# Designing a minibinder for a PBP family phospholipid-binding protein

The target is a phospholipid-binding protein of the PBP family from Asticcacaulis taihuensis.

Target sequence: MRFSLVIALMLSVCGPAAAKPFSVASPDIVNGAPAASMVLAQGYGLGCEGSNRAPVLTWSDVPAGTLSFLVTLYDKDAPTDVGFMHWVVANVPGNATGLSESELPSGALEPRTDMGRPGYVGICPPVGSTHAYLLTVKALNISHLPVDASTTPALAGFLAHEHVIGTATLRFNYGR

Starting binder sequence: GLEEMKKLLKNPKIARLFEIFKKKMYGPDIKDEGEEGEEAERKFYPFVQDITEEQLEKVLDFVEQ

This is the structural model for those sequences.
């Protein structure tokens, strides 16, 4: 008679939790549809009749070491060789969790858009077309970019490029 | 365009920023002449179009650190 008592020790291995991705959302972009407030206002001669308001943004799971953000709204399908930059917001403080509908955080500023001026330019694709838009938040490991209201979108992106430690993108389509 | 970029490159600060741009975008072996040089000039122009002297100095100080 052989009595073999085998006690199997079950070791639970709990691996490290995967880091959540840096992400951005907007109450003004629901199920991939932008609110009418984000559309270019009447009077620009393009036939859009929106409110020309920047979207409210929230972001989460910000990379460690983030000291500022660069926010952009880009139309990749604009009939240009380089798309169309609708909105640029630079030097957003690293402790920010989003952008409100009214005032920018202290220290943030708006460089020039492809409309040739600072400030949100509403979306307004040509009638009969649907364009893809990229709302992007870049987390930067520096607190300050040397930009101002005259800085081009391309220069703002160039100055930020080597300091990006994370990117959150909210993609949506709009057509009329 | 290209003719405006050639005039801008007569400014030694803009020329210095362009050398930094070329190295970062294309690497240290980019040729100044031919198609590569002309493409680099065209791609650089939007970065410095209408740049003020004050901003150019701040940008150079930043990228040369």

All structures and binding effects here are computed rather than measured, so experiments could tell a different story.

1. The first mutant is F47M. In the starting design, Phe47 on the binder's third helix rests against Ala154, Leu155 and Phe158, all on one helix of the target. The replacement is predicted to boost binding greatly, and it becomes the running best. Met47 touches the same residues and adds a hydrogen bond from its backbone to the target's Thr152. A flexible, unbranched side chain probably settles into this nonpolar patch more easily than a rigid ring does.

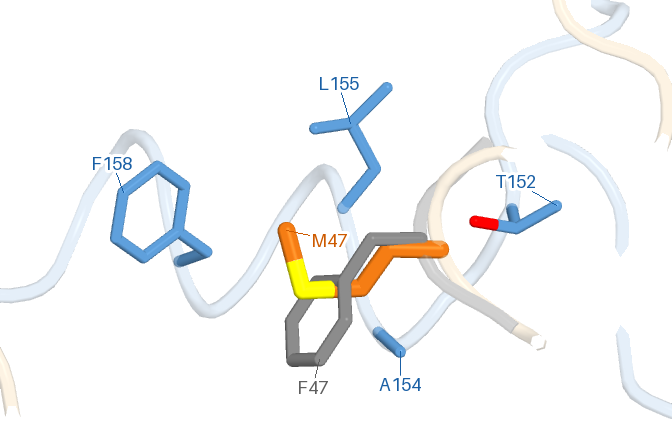
F47M beside the target's Thr152, Ala154, Leu155 and Phe158, with the old side chain in gray, the new one in orange and target residues in blue. Each close-up shows one of several predicted models, with close polar atoms joined by dashes; a bond that most other predictions lack is treated as absent in the text.

2. F62L changes the binder's fourth helix, where Phe62 lies against the target's Ile142, Pro146, Leu159 and His163. Predicted affinity is lower, so Phe62 stays. Leu62 still reaches Ile142 and Pro146 but loses Leu159 and His163, and the binder's Val59 slips away from the target's Leu155. Leucine seems too small to span a site that runs from a target loop to the neighboring helical residues.

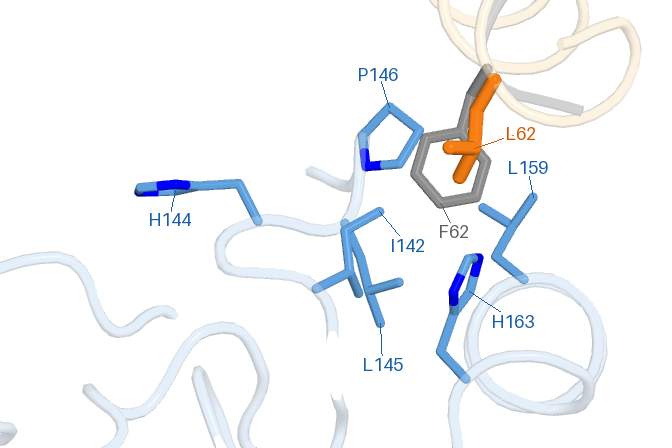
F62L with the target's Ile142, His144, Leu145, Pro146, Leu159 and His163.

3. M47L replaces the binder's methionine, which touches the target's Ala154, Leu155 and Phe158 and makes the backbone hydrogen bond to Thr152. Predicted affinity is essentially unchanged, and the running best keeps Met47. Leu47 covers the same nonpolar patch without the hydrogen bond. This suggests that the bond matters less than having a medium-sized aliphatic side chain here.

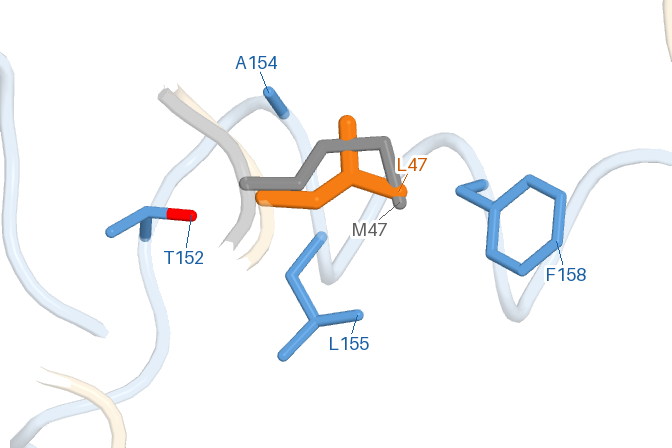
M47L with the target's Thr152, Ala154, Leu155 and Phe158.

4. In V59E, the residue replaced is a valine on the binder's fourth helix that sits against the target's Leu155 and Leu159. This mutant is predicted to diminish binding sharply and is dropped. Glu59 still touches both leucines and also reaches the target's Pro146, as does the binder's Lys58. The binder's Gln49 gains a backbone hydrogen bond to the target's Arg112, while its Gln55 loses a bond to the backbone of Pro146. The likely problem is a longer, charged side chain pressed among nonpolar groups, where it gives up water and finds no partner for its charge.

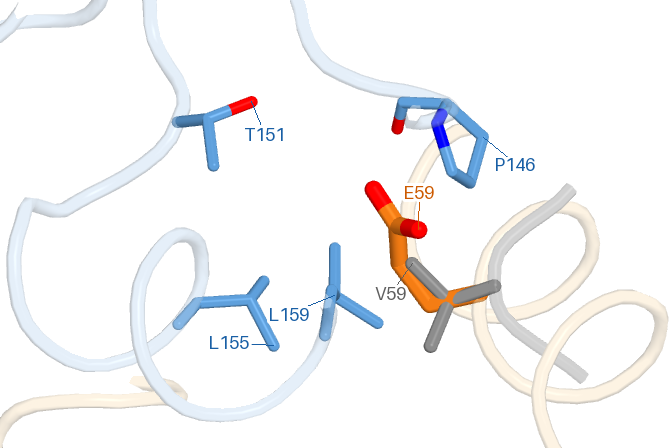
V59E with the target's Pro146, Thr151, Leu155 and Leu159.

5. V59I adds a single carbon to the same binder valine, next to the target's Leu155 and Leu159. The mutant has lower predicted affinity, and Val59 remains. Ile59 touches the same leucines, so the contacts alone do not explain the drop. The space may simply be too tight for anything larger than valine, even a side chain of similar chemistry.

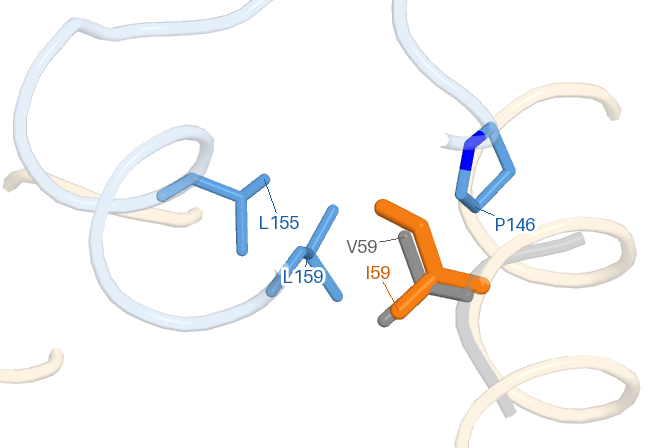
V59I with the target's Pro146, Leu155 and Leu159.

6. F21T moves to the binder's second helix, where Phe21 leans on the target's Phe158. The replacement is predicted to diminish binding, so it is not carried forward. Thr21 still touches Phe158, and the binder's Gln49 picks up a backbone hydrogen bond to the target's Arg112. Threonine presumably covers much less of Phe158 than an aromatic ring does, and its branched side chain is also less comfortable in a helix.

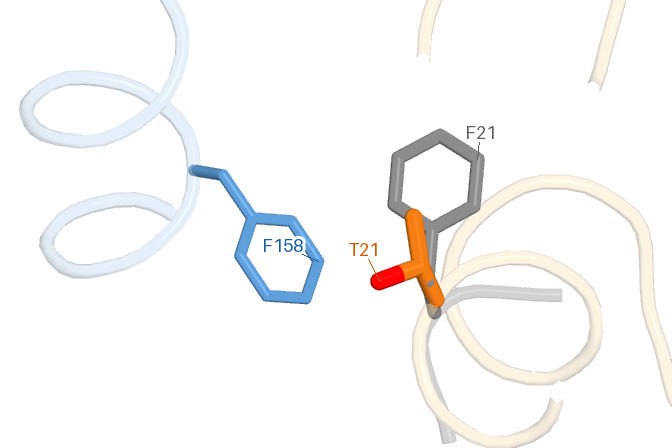
F21T with the target's Phe158.

7. I51R alters a binder loop in which Ile51 only grazes the target's Leu155. Predicted affinity comes out lower, leaving the running best as it is. Arg51 forms a salt bridge with the target's Asp148 and hydrogen bonds to both the side chain and the backbone of Ser150, which the binder's Gln55 now bonds to as well. However, the arginine also lands near the target's positively charged Arg112, and the binder loses its hydrogen bonds from Met47 to Thr152 and from Gln55 to Pro146. Charge repulsion and the disturbed surroundings may outweigh the new polar contacts.

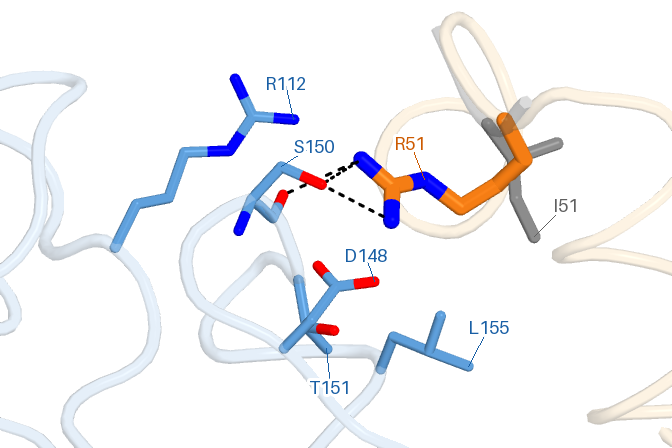
I51R with the target's Arg112, Asp148, Ser150, Thr151 and Leu155.

8. P46Q replaces a proline in the binder's third helix that, in the running best, just brushes the target's Thr152. Predicted affinity is higher, and this mutant takes over as the running best. Gln46 rests against Val82 on a target loop. Elsewhere, the binder's Val63 meets the target's Phe158, and its Gln55 lets go of the Pro146 backbone. The new contacts may help, but so may the removal of proline, which cannot donate a backbone hydrogen bond and tends to distort helices.

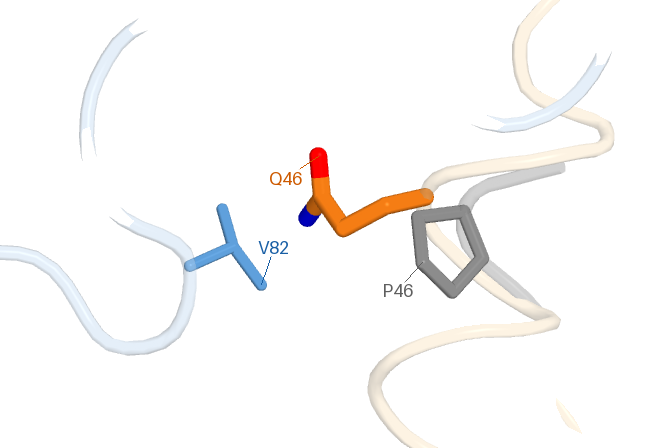
P46Q with the target's Val82.

9. R42H lies earlier on the same binder helix, where Arg42 makes only glancing contact with the target's Asp81. Predicted affinity stays about level, and Arg42 is retained. His42 is similarly peripheral, skimming the target's Val82. The binder's Gln55 regains its bond to the Pro146 backbone, while the contacts of Gln46 with Val82 and of Val63 with Phe158 disappear. Since losing them costs nothing evident, those contacts may not be the main reason for the gain from P46Q.

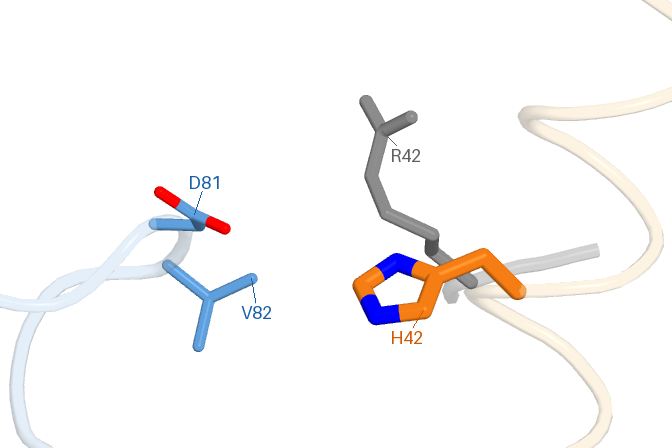
R42H with the target's Asp81 and Val82.

10. L17A shortens a leucine on the binder's second helix that has only a light touch on the target's Phe158. It is predicted to diminish binding and is set aside. Ala17 makes no lasting contact with the target. The binder's Met25, Gln46 and Val63 also lose their contacts with the target's His161, Val82 and Phe158, respectively, although the bond from Gln55 to Pro146 returns. Leu17 may matter mostly as support, holding the binder's helices in the arrangement that presents other side chains to the target.

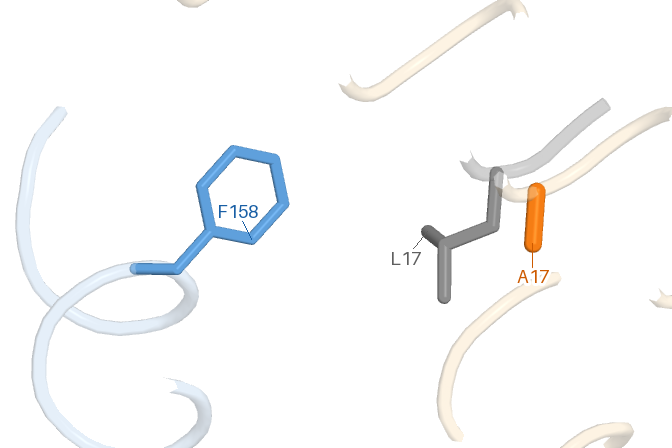
L17A with the target's Phe158.

11. F21Y adds a hydroxyl group to the binder ring that lies against the target's Phe158. The replacement is predicted to boost binding and joins P46Q/F47M in the running best. Tyr21 touches Phe158 just as phenylalanine did, and no new hydrogen bond to the target appears, so the contacts leave the gain unexplained. Together with the threonine mutant, it does suggest that this position favors an aromatic ring.

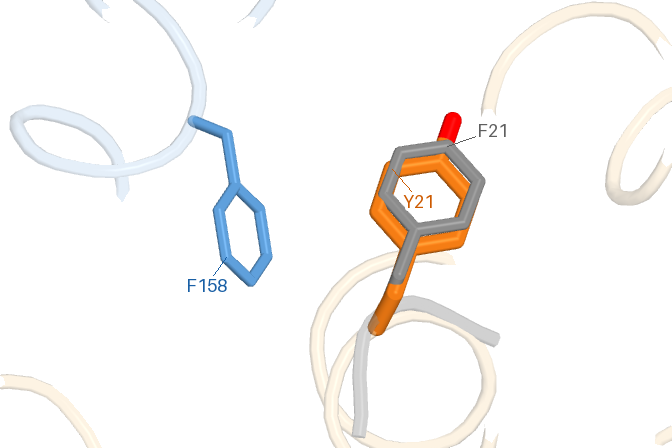
F21Y with the target's Phe158.

12. K24Y replaces a lysine on the binder's second helix that lies along the target's Phe158 and Glu162 and forms a salt bridge with the glutamate. For this mutant, predicted affinity is lower, and Lys24 is kept. Tyr24 touches Phe158, His161 and Glu162 and hydrogen bonds to the Glu162 backbone, but the salt bridge is gone. The binder's Met25 also loses the target's His161, and its Val63 loses Phe158. Lysine probably suits this spot because it offers both a nonpolar stem for the ring and a positive tip for the acid.

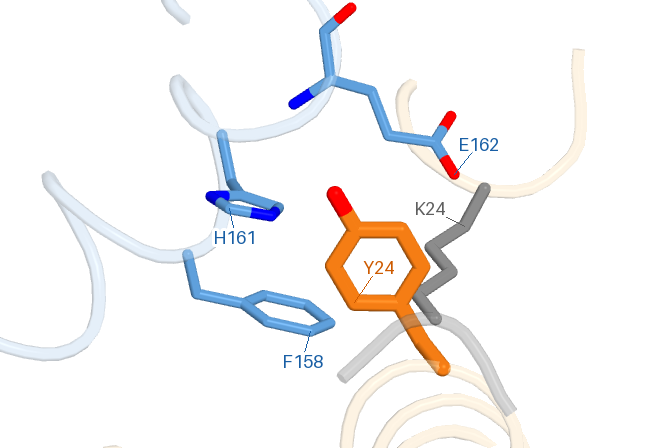
K24Y with the target's Phe158, His161 and Glu162.

13. F62W enlarges the binder's Phe62, which in the running best nestles among the target's Ile142, Leu145, Pro146, Leu159 and His163. Predicted affinity is far lower, and the mutant is discarded. Trp62 keeps Ile142, Pro146 and Leu159 but loses Leu145 and His163. The larger ring system apparently cannot seat itself in the same way. With leucine also falling short, the site looks closely matched to the size and shape of phenylalanine.

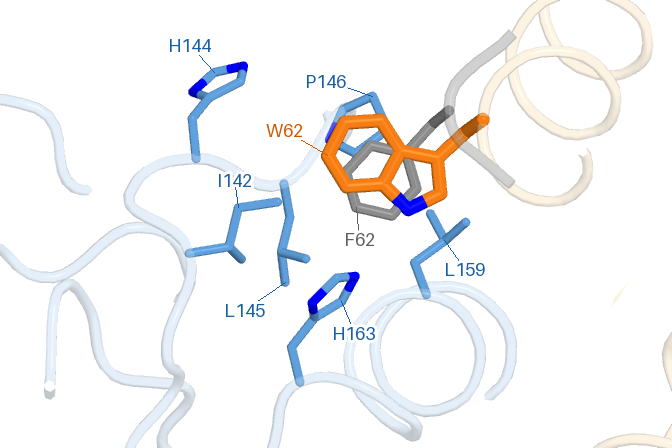
F62W with the target's Ile142, His144, Leu145, Pro146, Leu159 and His163.

14. M47F restores the binder's original residue in place of Met47, which still touches the target's Ala154, Leu155 and Phe158 and bonds through its backbone to Thr152. The reversal is predicted to diminish binding severely, so methionine stays. The mutant cannot be placed on the target with any certainty, which leaves no reliable contacts to interpret. The result agrees with the first mutant and suggests that the preference for an aliphatic side chain persists alongside F21Y/P46Q.

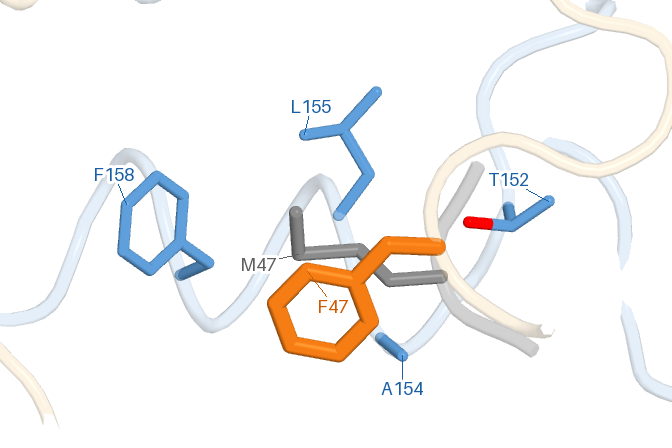
M47F with the target's Thr152, Ala154, Leu155 and Phe158.

15. V59S puts a small polar residue in place of the binder's Val59, against the target's Leu155 and Leu159. Predicted affinity hardly moves, and the running best keeps valine. Ser59 makes only faint contact with the leucines, while the binder's Gln55 now touches Leu155 and hydrogen bonds to the target's Thr151, perhaps making up the difference. Glutamate and isoleucine were tried on an earlier running best, but taken together the results suggest that staying small matters more here than being nonpolar.

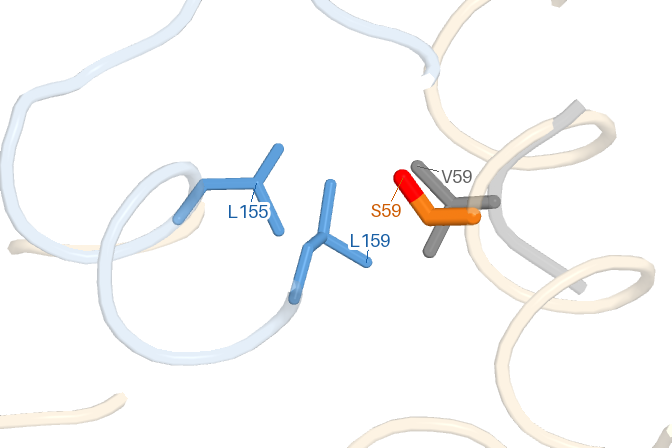
V59S with the target's Leu155 and Leu159.

The best design overall is F21Y/P46Q/F47M. Its predicted affinity is much higher than that of the starting design, and its interface is modelled with confidence.

Final binder sequence: GLEEMKKLLKNPKIARLFEIYKKKMYGPDIKDEGEEGEEAERKFYQMVQDITEEQLEKVLDFVEQ

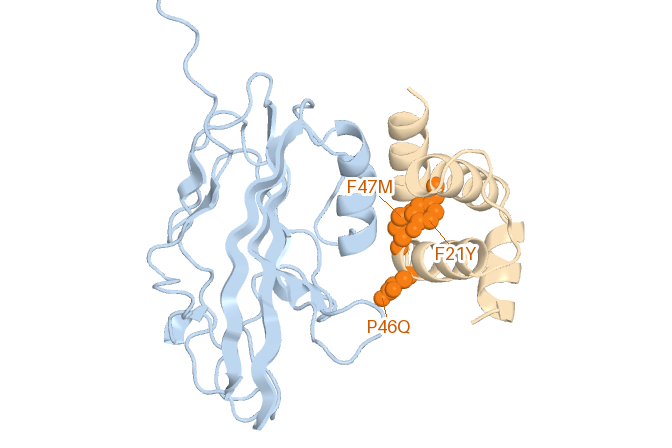
The final complex, with the target in pale blue, the binder in pale orange and the side chains that differ from the start as orange spheres.

The predictions favor a binder that fits closely around the target's nonpolar helical surface at Ala154, Leu155, Phe158 and Leu159. Binder position 47 does best with a medium-sized aliphatic residue, methionine or leucine. Position 21 favors an aromatic ring against Phe158, with tyrosine ahead of phenylalanine, and the binder's Met25 and Val63 help surround the same target residue. Position 62 favors phenylalanine for the site between the target's Ile142, Pro146, Leu159 and His163, while position 59 calls for something small, such as valine or serine.

Around this core, the predictions favor keeping the binder's Lys24 paired with the target's Glu162, retaining Leu17 as likely support, and using glutamine over proline at position 46. The binder's Asp50 also forms a salt bridge with the target's Arg112, though no mutant tests it. The choices to avoid are phenylalanine at 47, extra bulk or a negative charge at 59, leucine or tryptophan at 62, threonine at 21, and arginine at 51, close to the target's Arg112. Added contacts alone are a poor guide, since several mutants gain them and still have lower predicted affinity.